# Mutating a nanobody against pyridoxamine 5'-phosphate oxidase

The target was pyridoxamine 5'-phosphate oxidase from Chloroflexota, possibly a single domain of it: MPRLERPHFDPSYGITGEPEGASWPATEAKLAASRNYWVATTRRDGAPHAKPVWGLWRDGALWFGCAANSVTGRNLARDPRIAVHLESGDDTVILEGRVQVIAPTPELVLAYNRKYAQPDDQEAEGAAWYRFAPSVALTWLESDFLKTAARWVFN

The starting binder was a nanobody (VHH): QVQLQESGGGLVQAGGSLRLSCAASGNMRGFSPMGWYRQAPGKEREFVAGISRKGKIKYADSVKGRFTISRDNAKNTVYLQMNSLKPEDTAVYYCAVRLLSEDGPSPFKYYWGQGTQVTVSS

Backbone model:
Amino acid sequence: MPRLERPHFDPSYGITGEPEGASWPATEAKLAASRNYWVATTRRDGAPHAKPVWGLWRDGALWFGCAANSVTGRNLARDPRIAVHLESGDDTVILEGRVQVIAPTPELVLAYNRKYAQPDDQEAEGAAWYRFAPSVALTWLESDFLKTAARWVFN
Amino acid sequence: QVQLQESGGGLVQAGGSLRLSCAASGNMRGFSPMGWYRQAPGKEREFVAGISRKGKIKYADSVKGRFTISRDNAKNTVYLQMNSLKPEDTAVYYCAVRLLSEDGPSPFKYYWGQGTQVTVSS
Repeated sequence: MPRLERPHFDPSYGITGEPEGASWPATEAKLAASRNYWVATTRRDGAPHAKPVWGLWRDGALWFGCAANSVTGRNLARDPRIAVHLESGDDTVILEGRVQVIAPTPELVLAYNRKYAQPDDQEAEGAAWYRFAPSVALTWLESDFLKTAARWVFN
Repeated sequence: QVQLQESGGGLVQAGGSLRLSCAASGNMRGFSPMGWYRQAPGKEREFVAGISRKGKIKYADSVKGRFTISRDNAKNTVYLQMNSLKPEDTAVYYCAVRLLSEDGPSPFKYYWGQGTQVTVSS
């Protein structure tokens, strides 16, 4: 379980206490139910790159892959820093941290393929696979931002 | 785009043999993994045999020792030699090619043929 904090607000707002309605298990349910995960990576010259990926949220991490020779694959090979966010700006989930390059287990590949109705094909040639366990997450409801905004800190 | 043309299906008696062919055409960048899947009535499509870009071959347990996959790189064609056929092998057989997907949300994209019927009578 990550540690719950307030975002860094200007002290003049007078906001105290923990965010209302903030729940990491509820956030994990949103992550697990999502089809697309928007990933932001850094190009060689520092420019941002973003694209949606398919992924599997499991065991506190997002598991996803891409072609190793794709822009995302080349960016992450150079700089593993990543930001990931879900679809909504009104019910927002943002994850930040670093990826780890991994060789997925057969069970993980099966679960991924089932989620996206893909053939049960275990061949991985040309793909790079990543485990992304965030170091920080940001969540809020736009309609009640000051009360619901939360910063989640992981070890 | 990739187009796949299967051929070689038909009706055969149990214990007999058939040879399926699948020719791939279109924009294939280098050799791509090719394989065979099958779907019997009322069942999900299942893997039968595949050959990777580097030539590594895999078979489903149900067909090992009876089926042989091979390819002709010059023709972008893959073959499935099916021996000792059983009624349980009755299905529509699909050829598939898997390409790396540089622009999509996943590492791979699959292309499928229209299928060829194999019927094994008892």

The site combined target strands bearing K51–W54, G65–A67, A127 and W129 with an acidic loop running from Q118 to G126. The binder's CDR3 lay across the strands and reached target D121 through R98 and Y110, while its framework residues Y37 and W112 rested against target P119.

All structures and binding outcomes here were computed, and none was measured. Residues are numbered sequentially along each chain, without an antibody numbering scheme. Each design was built on, and compared with, the best one so far, called the template.

Design 1. P107I, in CDR3, increased predicted affinity. Proline had sat against target G65, C66, A127 and W129, and isoleucine kept those neighbors while also reaching target Y112. The branched hydrocarbon probably filled this largely nonpolar pocket better. Although binder E102 lost its hydrogen bond to target N69, this design became the template.

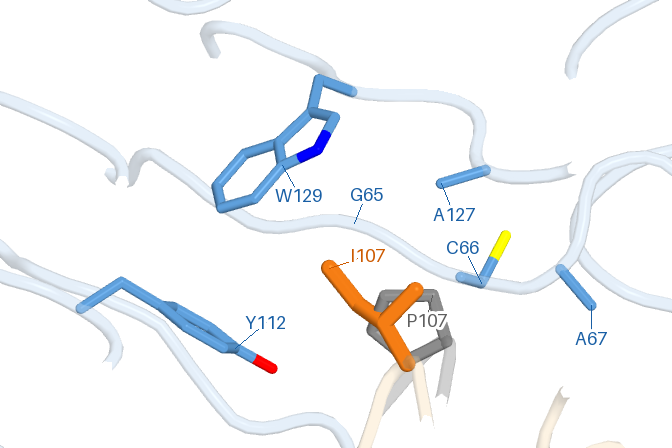
P107I, with the old side chain gray, the new one orange, and target residues including C66, Y112 and W129 blue. Only one of the repeated predictions is pictured each time, with dashes for its possible hydrogen bonds; the discussion ignores those that don't recur across predictions.

Design 2. I107W/Y110H, both in CDR3, sent computed binding sharply down. Tryptophan kept the pocket contacts and added target A124, which neighboring binder F108 lost. Histidine still touched target P119 but gave up tyrosine's contact with Q118 and hydrogen bond to D121. Crowding in the pocket, the missing bond, or both could have been responsible.

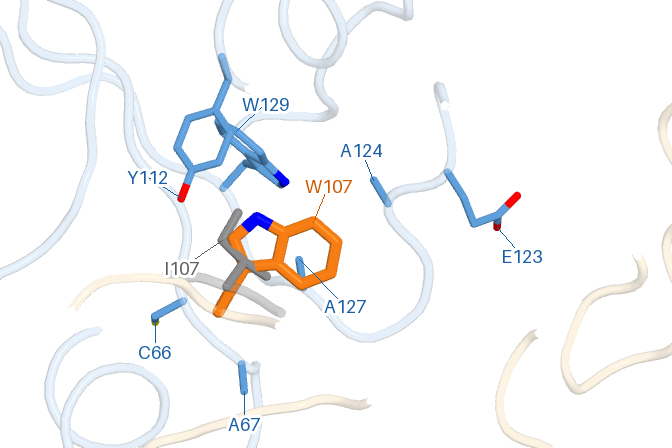
I107W among target C66, Y112, A124, A127 and W129.

Design 3. R98Q/L100R/Y110N underperformed badly in silico. These CDR3 positions had supplied a salt bridge to target D121, nonpolar contact with A67 and G126, and a ring against P119, respectively. The variant could not be placed reliably, so its contacts are unknown, but the mutations removed the chemistry behind all three interactions.

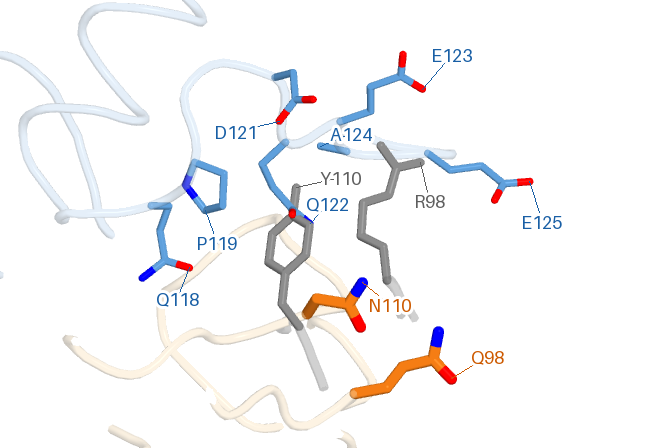
Y110N and R98Q beside target P119, D121 and E123.

Design 4. P105F/S106I/I107K was predicted to destabilize the complex greatly. In the template, binder P105 lay along target P52–W54 and shared a backbone hydrogen bond with W54, which binder S106 also touched. No dependable binding geometry emerged for the variant. Burying a lysine charge and losing proline's rigidity were both plausible costs.

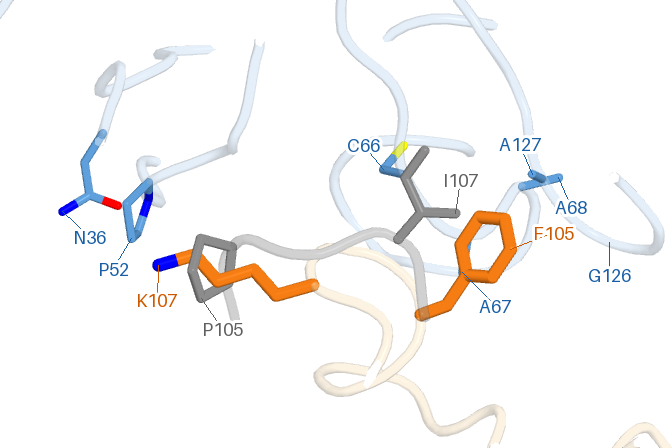
I107K and P105F, overlaid on the earlier design's pose, near target P52, C66, A67 and A127.

Design 5. S52T, in CDR2, left predicted affinity essentially unchanged. Serine had only grazed target E125, whereas threonine settled against E123. Binder K56 gained a salt bridge to target E123, but binder R53 and K54 lost contact with E125, so gains and losses may have cancelled. The template stayed as it was.

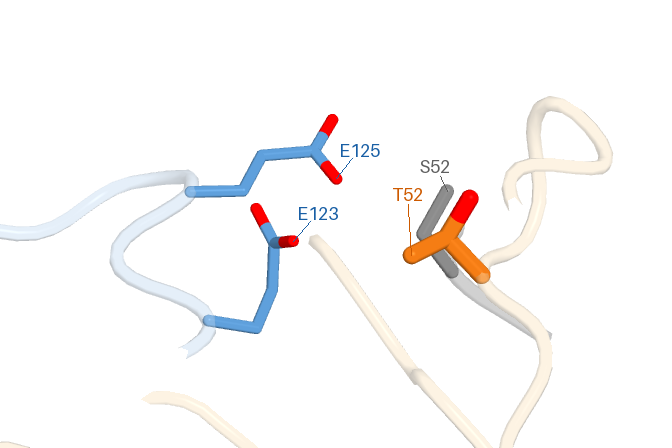
S52T beside target E123 and E125.

Design 6. I107A/Y110R decreased predicted affinity steeply. With no trustworthy placement of the variant, only the old contacts offer clues. Alanine was probably too small to fill the pocket by target Y112 and W129, and arginine, despite a charge complementary to target D121, may have been a poor substitute for a ring against P119.

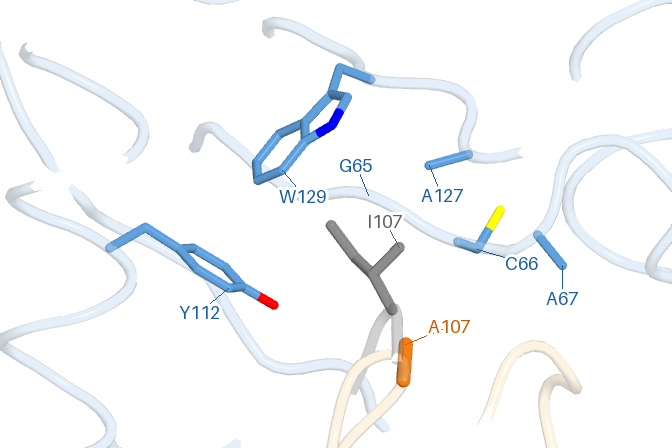
I107A with target G65, C66, Y112 and W129.

Design 7. S52T/R98K outperformed the template in silico. Lysine preserved the salt bridge to target D121, hydrogen-bonded to the backbone of Q122 instead of E123, and touched A124. Binder Y37 gained a hydrogen bond to target D121, while T52 only brushed E123. Since S52T alone had been neutral, the more compact lysine probably drove the gain, perhaps together with threonine. Both mutations were carried forward.

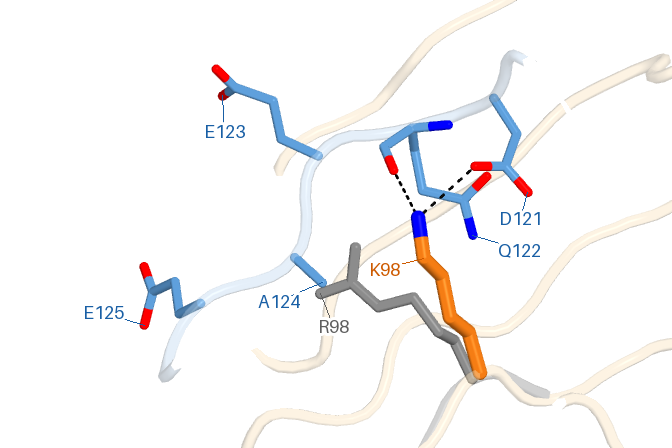
R98K beside target D121, Q122, E123 and A124.

Design 8. P33A/G50L/K54S was predicted to stabilize the complex. In CDR1, alanine gave up proline's contacts with target Q122 and A124. In CDR2, where glycine had scarcely reached the target, leucine lay against D121 and E123. S54, replacing a lysine with no lasting contact, hydrogen-bonded to target E125 through both backbone and side chain, and binder S32 and T52 also bonded to E125. The acidic loop appeared better held, though no single mutation can be credited. All three entered the template.

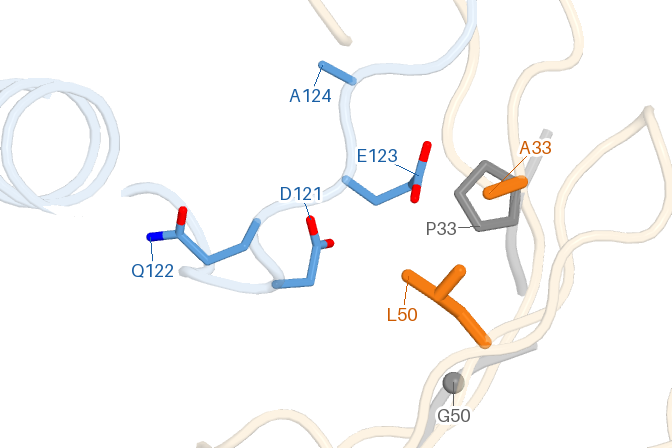
P33A and G50L along target D121, Q122, E123 and A124.

Design 9. K56R/L100I/I107P lowered computed binding. Arginine in CDR2 kept the salt bridge to target E123 and added one to E125, and I100 added contact with target A127. Proline, however, no longer reached target Y112, and binder P105 lost target P52. This reversal of design 1 was the likeliest cause.

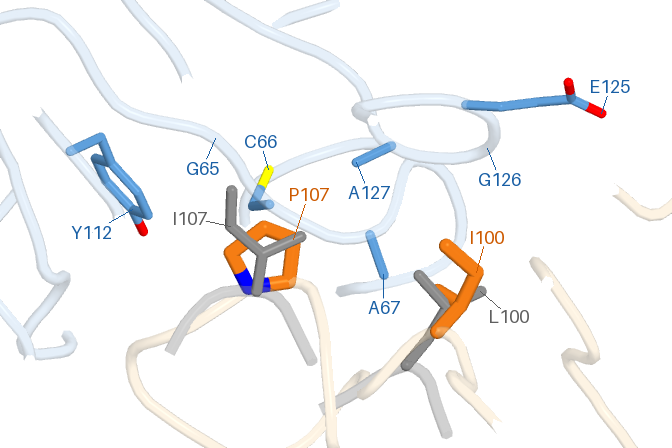
I107P and L100I near target C66, A67, Y112, G126 and A127.

Design 10. M28L, in CDR1, made no appreciable difference to computed binding. Neither methionine nor leucine held a stable contact with the target, consistent with a conservative swap outside the interface. The mutation was not kept.

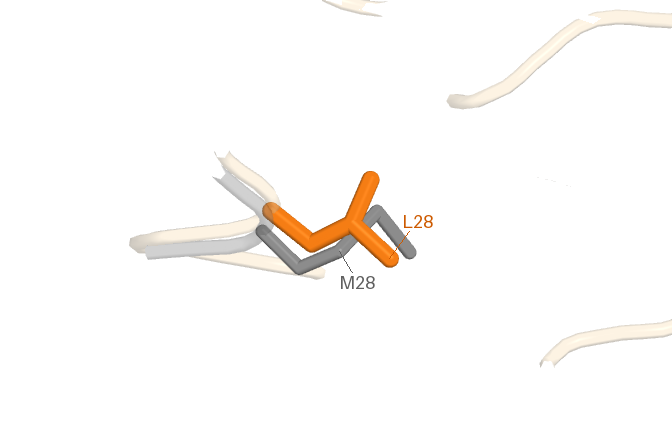
M28L, with no target residue near enough to draw.

Design 11. L50N/K98Y decreased predicted affinity. Asparagine traded leucine's packing against target D121 and E123 for a hydrogen bond to the E123 backbone. Tyrosine lost lysine's salt bridge to D121 and merely skimmed target A124. Binder Y37 and K58 also lost hydrogen bonds to D121, suggesting that the whole network around this aspartate had loosened.

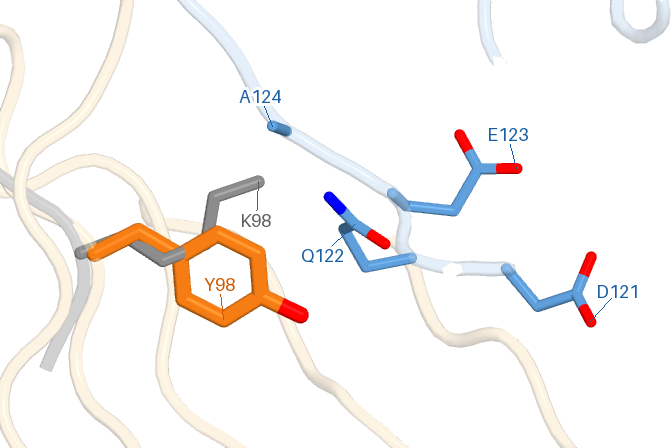
K98Y beside target D121, Q122, E123 and A124.

Design 12. S32K, in CDR1, underperformed in silico. Serine had hydrogen-bonded to the backbone of target E125. Lysine leaned on that glutamate without forming a salt bridge, and binder T52 and S54 each lost a hydrogen bond to it. A small hydroxyl apparently suited this spot better than a long side chain of complementary charge.

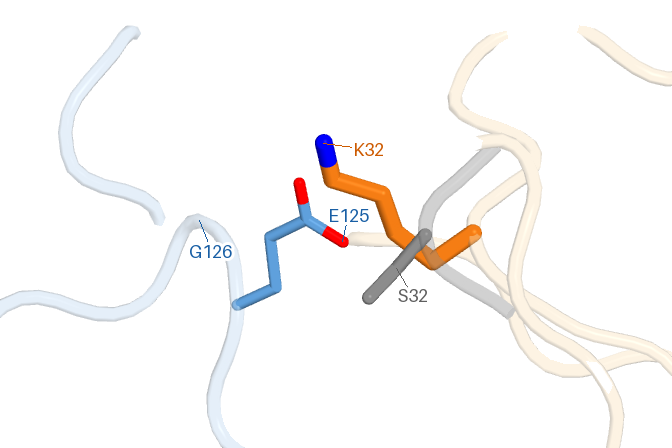
S32K next to target E125 and G126.

Design 13. G104R/Y110Q, in CDR3, was predicted to destabilize the complex severely. Arginine retained glycine's backbone hydrogen bond to target K51. Glutamine, unlike tyrosine, made only glancing contact with target P119 and D121. That points toward position 110, although losing glycine's flexibility may also have mattered.

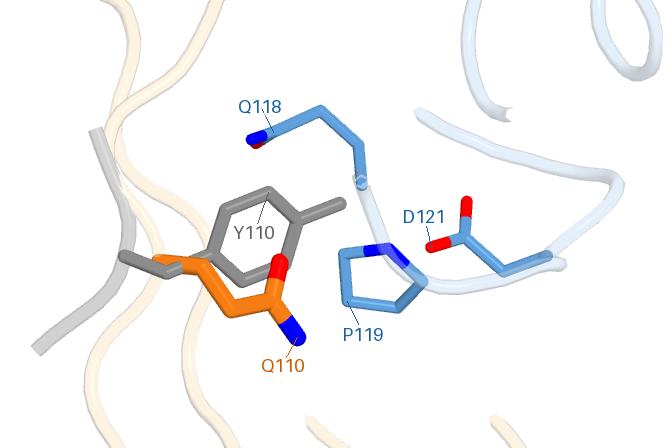
Y110Q with target Q118, P119 and D121.

Design 14. L50Y/D103W/Y110K brought a large drop in computed binding. Y50 exchanged leucine's packing for a hydrogen bond to the target E123 backbone, and CDR3 position 103 had no persistent contact before or after. K110 formed a salt bridge with target D121 but left P119, while binder K56 and K58 lost bonds to the acidic loop. The new charge pair evidently could not offset the combined changes.

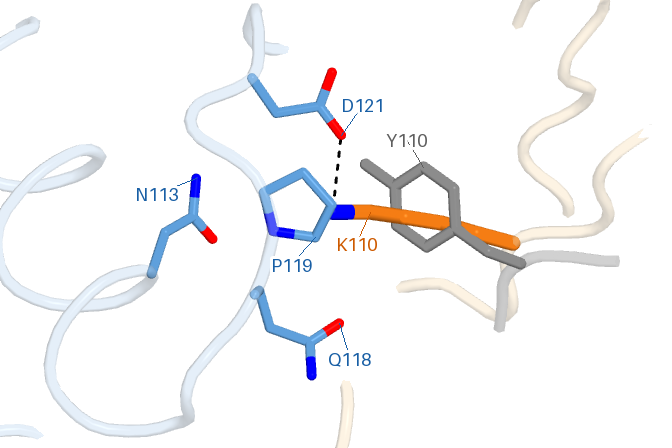
Y110K near target N113, Q118, P119 and D121.

Design 15. L100I/S101Q/I107P reduced predicted affinity. I100 kept leucine's contacts with target A67 and G126, and Q101, like serine, hardly met A67. Proline lost target Y112 and W129 while picking up A127, again suggesting an underfilled pocket.

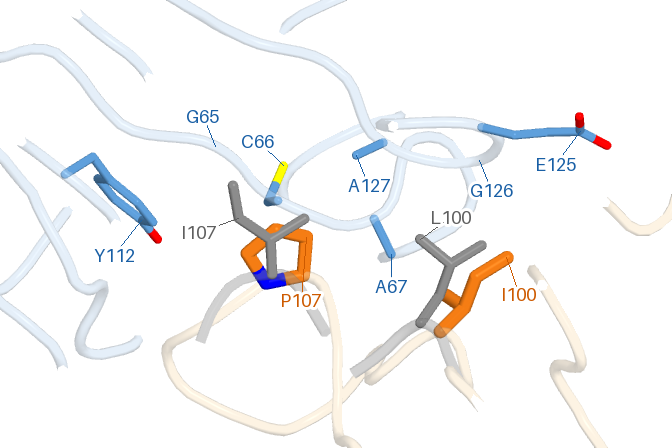
I107P and L100I with target G65, C66, A67, Y112 and G126.

Design 16. S106R/I107P/Y110T underperformed by a wide margin in silico. Arginine stayed against target W54, but proline lost target Y112, and threonine engaged D120 in place of P119 and D121. Binder Y37, F47 and L50 also lost packing on the acidic loop, so the pocket and the loop were probably both affected.

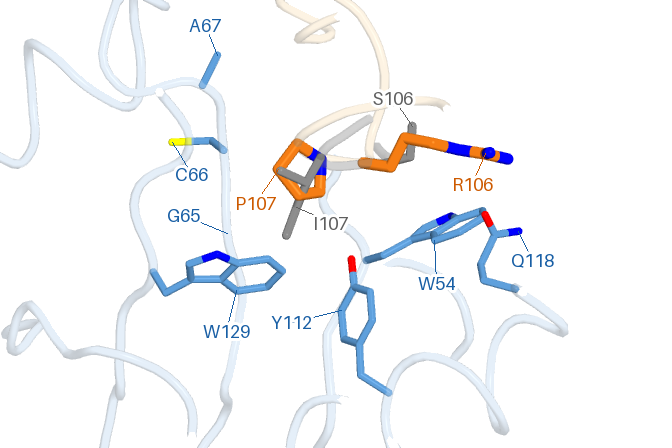
I107P and S106R among target W54, C66, Y112 and W129.

Design 8 was the best overall. It carried P33A/G50L/S52T/K54S/R98K/P107I, far outperformed the starting nanobody in silico, and had a confidently predicted interface.

Its sequence was: QVQLQESGGGLVQAGGSLRLSCAASGNMRGFSAMGWYRQAPGKEREFVALITRSGKIKYADSVKGRFTISRDNAKNTVYLQMNSLKPEDTAVYYCAVKLLSEDGPSIFKYYWGQGTQVTVSS

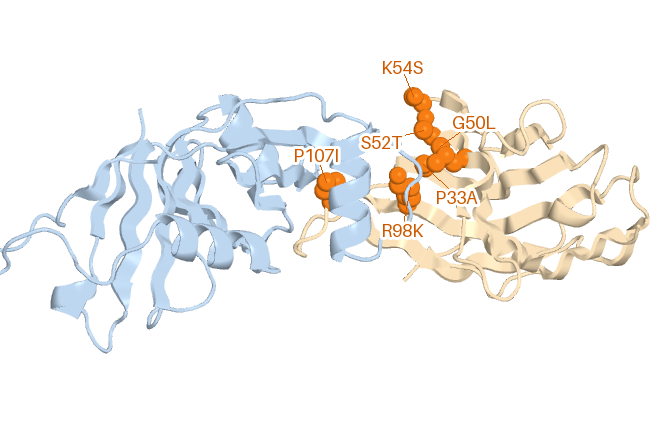
The whole final complex, with the target pale blue, the binder pale orange, and side chains that differ from the start as orange spheres.

For this target, the predictions favored a binder that held both the strands and the acidic loop. On the strands, they favored branched, nonpolar isoleucine at binder position 107, reaching target Y112, alongside backbone hydrogen bonds from binder G104 and P105. Around target P119–E123, they favored lysine at 98 for a salt bridge, leucine at 50 for packing, and tyrosine at 110 for both ring contact and a hydrogen bond. Around target E125, they favored small hydroxyl side chains at binder positions 32, 52 and 54.

The predictions argued against lysine at 32 and against designs carrying proline, alanine, lysine or tryptophan at 107. Every design that replaced Y110 had far lower computed binding, although that position was never mutated alone. Adding positive charge was no general route to higher predicted affinity, even beside an acidic loop: side chains seemed to need the size and shape to preserve the packing and hydrogen bonds around them.